Engineer: The target is the DUF559 domain-containing protein from Rothia aerolata: MSPHSESVGESITRYRLHEFGFPAPEEQVSIRTPYGLFRPDFIWRDLRVILEFDGRGKYQDYGDTQQALIRERDREKALANQGWIIVRVNWESVYLYPERLARDLKRAFVRARKL

The starting binder is: QSSSSSSSESEEILKELFPALQAESKDLIARAPRNPGPDEKKEAKGFLKFLEYLVKKHPGHKELRELYKSFKKKINQ

Analyst: Every structure and outcome here is computed, and none is measured.

Engineer: Predict which way the binder substitution F50->A shifts affinity.

Analyst: Downward; affinity likely drops sharply. F50, on the binder's second helix, nestles against target I12, Y15, R16 and Y95. Alanine reaches only Y95, probably leaving a gap where the ring sat.

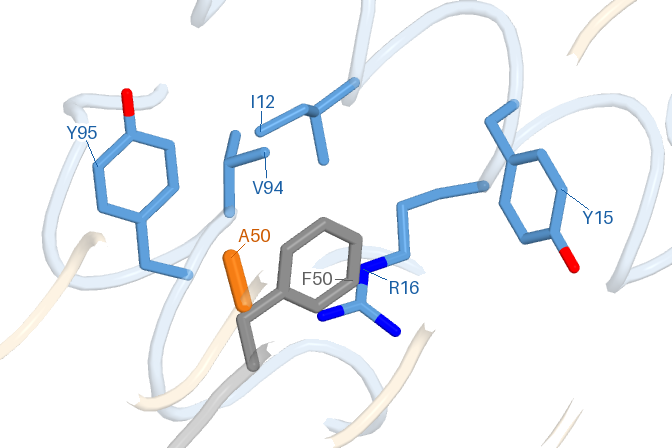
F50->A beside target I12, Y15, R16 and Y95, with the old side chain gray, the new one orange and target residues blue. Only one of the repeated predictions is pictured each time, with dashes for its possible hydrogen bonds; the description keeps to bonds found in a majority of the models.

Engineer: Is the A20->Q candidate worse than the incumbent, our best design so far?

Analyst: No, it is predicted to be equivalent. On the first helix, glutamine keeps alanine's contact with target V8 and adds a hydrogen bond to S11, while binder K57 loses its salt bridge to target E19.

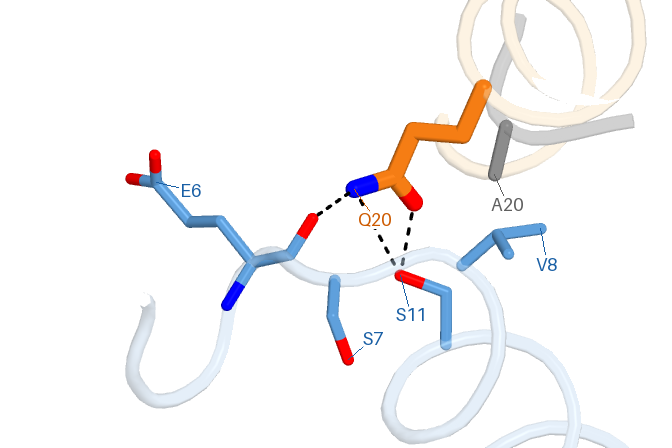
A20->Q near target V8 and S11.

Engineer: State whether E43->D/F50->I is favourable for binding.

Analyst: Strongly unfavourable in the prediction, with no reliable pose. Second-helix E43 pairs with target R56 and rests on W91. Shortening it and removing the F50 ring could both hurt.

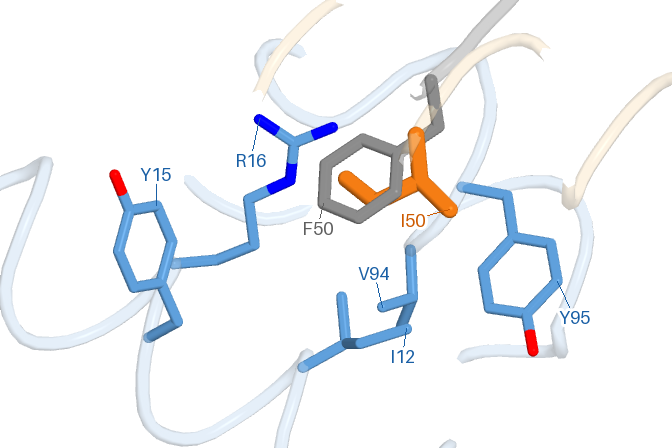
F50->I beside target I12, Y15, R16 and Y95.

Engineer: Is binding lower or higher after E12->A/H58->Y?

Analyst: Neither; the computed result is essentially the same. Binder position 12 has no stable contact either way. In a binder loop, H58 hydrogen-bonds to target Y15, which the tyrosine only grazes, though binder K57 gains a hydrogen bond there.

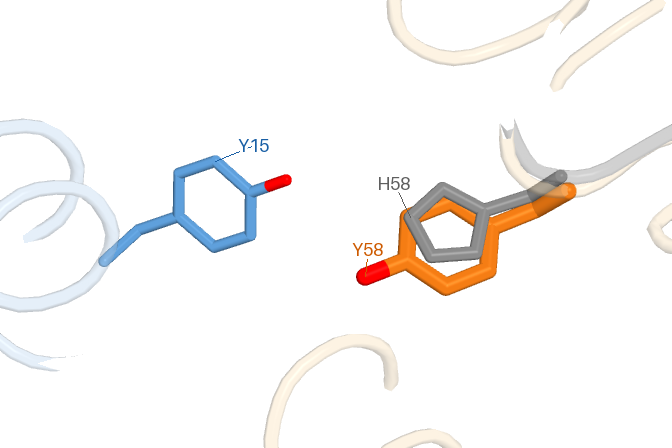
H58->Y beside target Y15.

Engineer: Suppose we introduce R31->S/Y53->D. What happens?

Analyst: Predicted binding stays put. Serine removes a first-helix positive charge near target R56, while aspartate gives up second-helix Y53's packing and hydrogen bond with target E19. The effects may cancel, or both may be small.

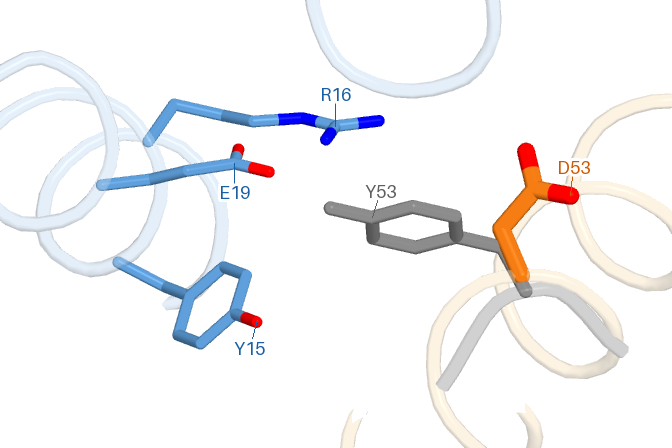
Y53->D near target Y15, R16 and E19.

Engineer: Would dropping E9->H/D27->N mean missing a better binder?

Analyst: No, it is expected to bind about the same. On the first helix, histidine keeps glutamate's packing against target H18 and adds a hydrogen bond, and asparagine just brushes target H4. The starting design remains the incumbent.

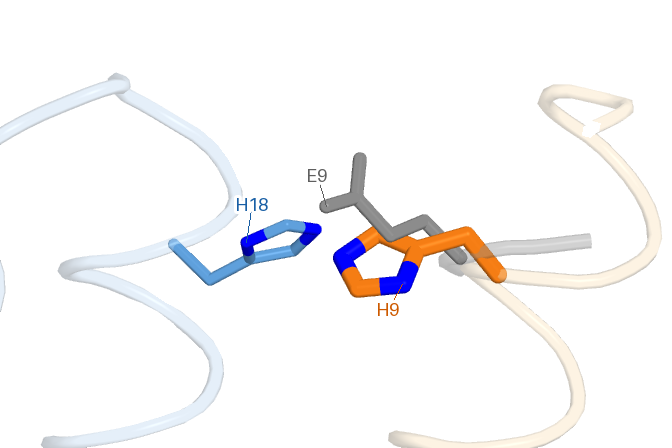
E9->H beside target H18.

Engineer: In which direction does E24->Q shift affinity?

Analyst: Upward; affinity likely rises, making this the incumbent. The first-helix side chain loses its charge, but both versions lie against target V8 and hydrogen-bond to Y95, so the contacts leave the gain unexplained.

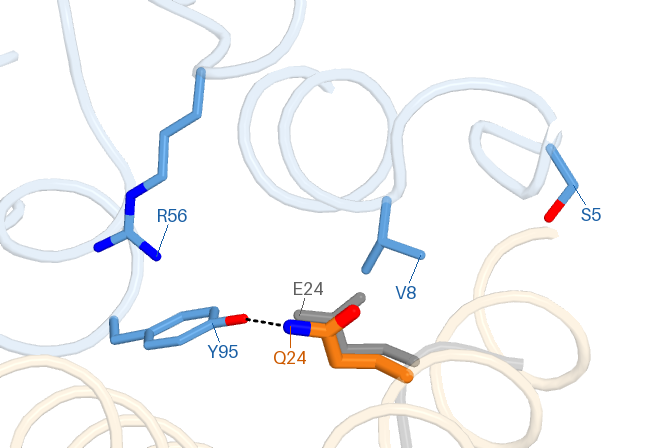
E24->Q among target S5, V8, R56 and Y95.

Engineer: Is L17->F/K42->R worse than the incumbent?

Analyst: Yes, it is predicted to be worse. First-helix phenylalanine meets target S11, I12 and Y15, as leucine does. Second-helix arginine retains lysine's salt bridge to target E92 but loses its packing on W91. That loss or the bulkier ring could be responsible.

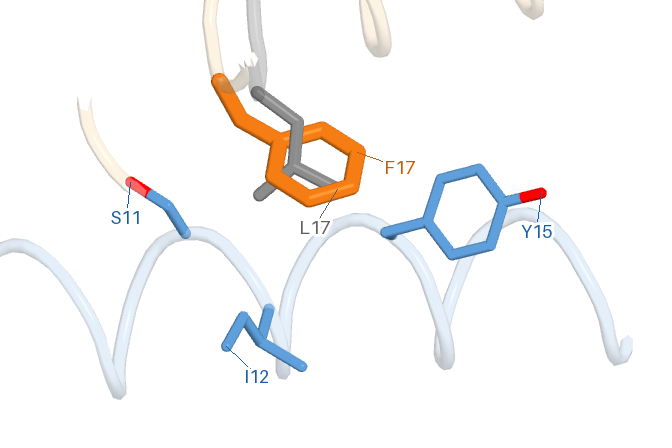
L17->F beside target S11, I12 and Y15.

Engineer: Is L21->E/F50->H favourable or unfavourable?

Analyst: Very unfavourable as modelled, and no dependable pose emerges. First-helix L21 and F50 both cover target I12 in the incumbent. A charge and a smaller polar ring probably suit that hydrophobic surface poorly.

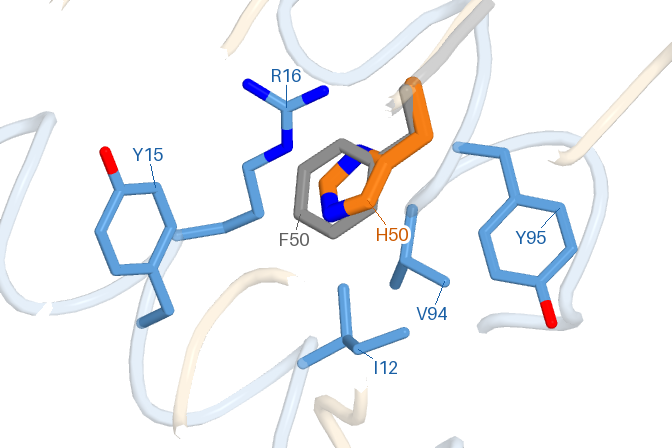
F50->H, overlaid on the earlier design's pose, near target I12, Y15, R16 and Y95.

Engineer: Does E9->Q/L21->R leave binding lower or higher?

Analyst: Lower, by prediction. Glutamine adds a hydrogen bond to target H18, but arginine abandons target I12, and binder A20 and Q24 lose target V8. Binder F47 picks up both target residues, apparently without compensating. Arginine is the likelier cause, though it isn't isolated.

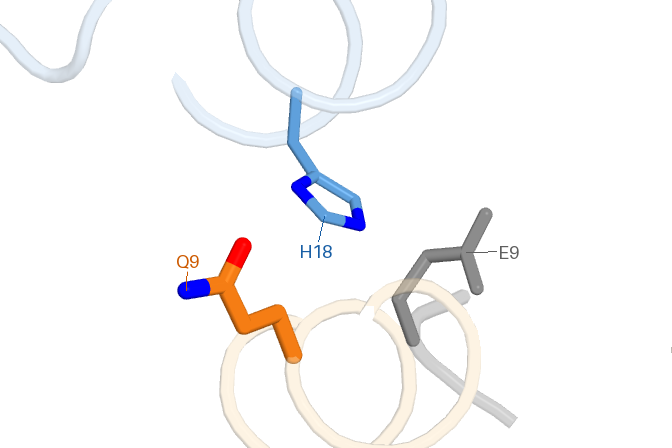
E9->Q beside target H18.

Engineer: What happens if we introduce E9->D/F50->Y?

Analyst: Expected binding decreases greatly. Aspartate scarcely reaches target H18. Tyrosine keeps target I12, R16 and Y95 but loses Y15, and binder L21 leaves target I12. The added hydroxyl may fit poorly, although aspartate could contribute.

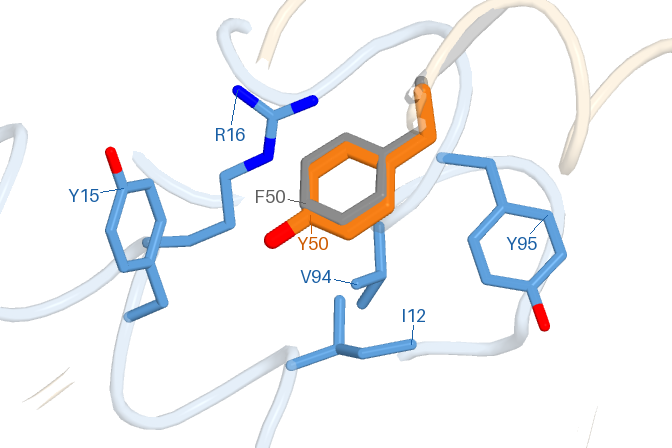
F50->Y among target I12, Y15, R16 and Y95.

Engineer: If A20->M/F47->V leaves the panel, do we lose a better binder?

Analyst: No, drop it; predicted binding declines. Methionine still touches target V8, and valine, on the second helix, still touches target Y95, but the pose moves. Enlarging one side chain while shrinking the other may disturb the fit.

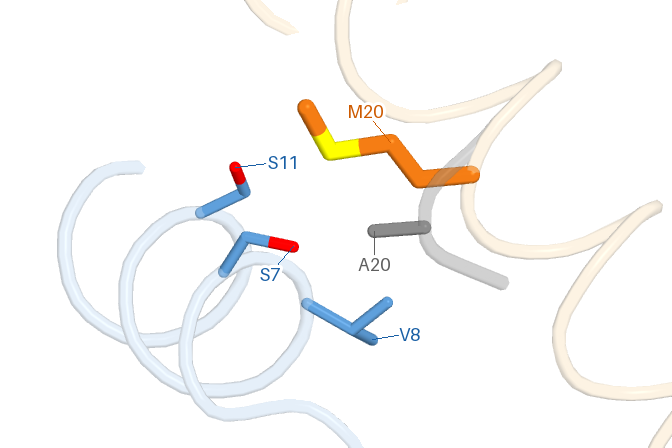
A20->M near target S7, V8 and S11.

Engineer: Predict how E9->A/F50->R shifts affinity.

Analyst: Downward; affinity likely falls steeply, and the pose is uncertain. Alanine trims the side chain that meets target H18. Arginine puts a positive charge where the ring meets target I12 and R16, plausibly the greater problem.

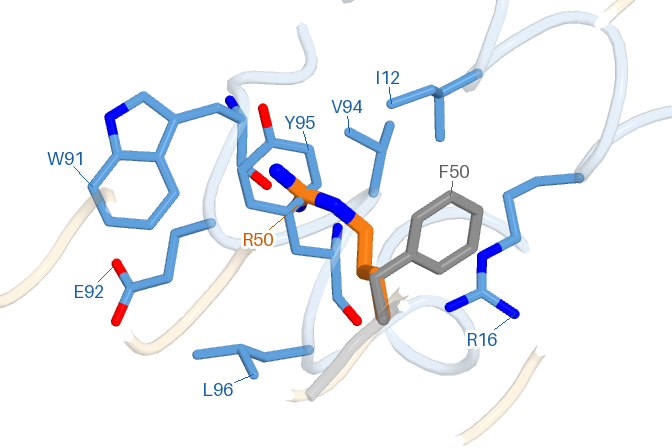
F50->R, overlaid on the earlier design's pose, near target I12, R16 and Y95.

Engineer: Is L21->T worse than the incumbent?

Analyst: No, the prediction is equivalent. Threonine loses leucine's contact with target I12, and binder L17 loses target S11. Leucine therefore seems dispensable, and any harm from glutamate or arginine may reflect their charge or size. The E24->Q design remains the incumbent.

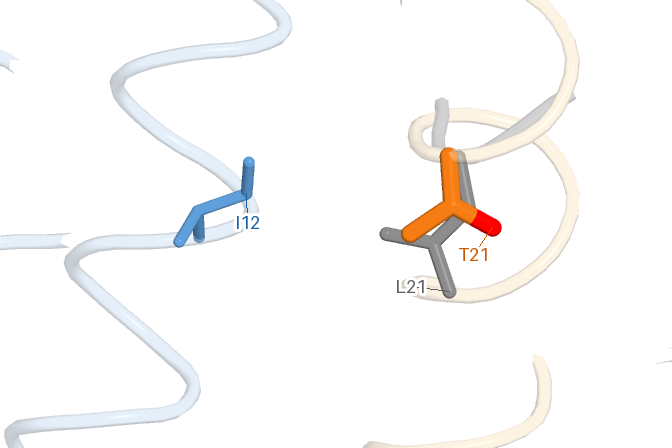
L21->T near target I12.

Engineer: State whether A23->I/E43->Q is favourable.

Analyst: Favourable in the prediction, so it becomes the incumbent. First-helix A23 has no lasting contact, whereas isoleucine reaches target H4 and V8. Glutamine stays against target W91 but gives up the salt bridge to R56. The added hydrophobic packing may explain the gain, but neither substitution appears alone.

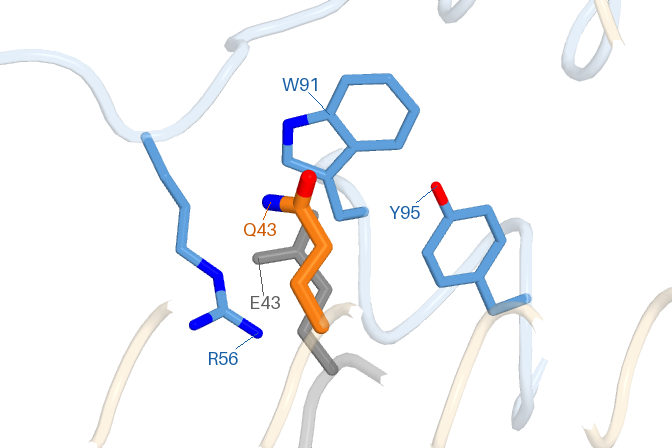
E43->Q near target R56, W91 and Y95.

Engineer: Is binding lower or higher after G46->D/H58->Y?

Analyst: Higher, as computed, and both are carried forward. Second-helix G46 only skims target Y95 and L96. Aspartate packs against both and hydrogen-bonds to target Y59, despite the like charge of target E92 nearby. Tyrosine keeps histidine's hydrogen bond to target Y15 and adds packing. H58->Y brings no gain in the earlier pairing, which suggests aspartate matters, but the background differs, so the credit is uncertain.

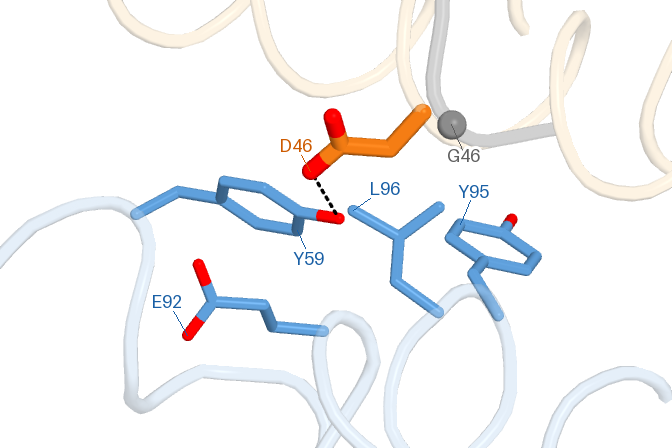
G46->D among target Y59, E92, Y95 and L96.

Engineer: Which design is best overall?

Analyst: That last candidate, carrying A23->I/E24->Q/E43->Q/G46->D/H58->Y. It is predicted to bind far better than the start, with a confidently modelled interface. Its sequence is: QSSSSSSSESEEILKELFPALQIQSKDLIARAPRNPGPDEKKQAKDFLKFLEYLVKKYPGHKELRELYKSFKKKINQ

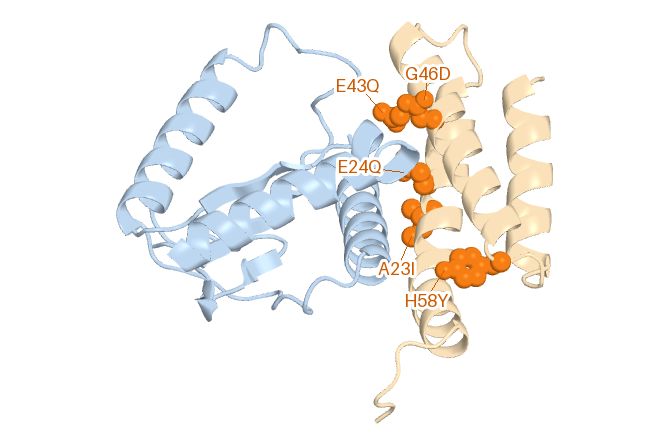
The final complex, with the target pale blue, the binder pale orange and side chains that differ from the start as orange spheres.

Engineer: What does this target want from a binder?

Analyst: The predictions favor phenylalanine at binder position 50, against target I12, Y15, R16 and Y95. Alanine there fares far worse, as do isoleucine, histidine, tyrosine and arginine in their paired candidates. Around it, hydrophobic binder residues I13, L17, F47 and L54 between them cover target I12, Y15, H18 and Y95.

The clearest single gain is neutral glutamine at binder position 24, hydrogen-bonded to target Y95. In combination, the predictions also favor binder I23 against target H4 and V8, Q43 and D46 at target Y59, and Y58 on target Y15. Binder K42 and K57 supply salt bridges to target E92 and E19.

Above all, avoid replacing binder F50. On weaker, paired evidence, avoid a charge at binder position 21 and the combinations L17->F/K42->R and A20->M/F47->V. Extra hydrogen bonds to target S11 or H18 bring no predicted gain in these candidates.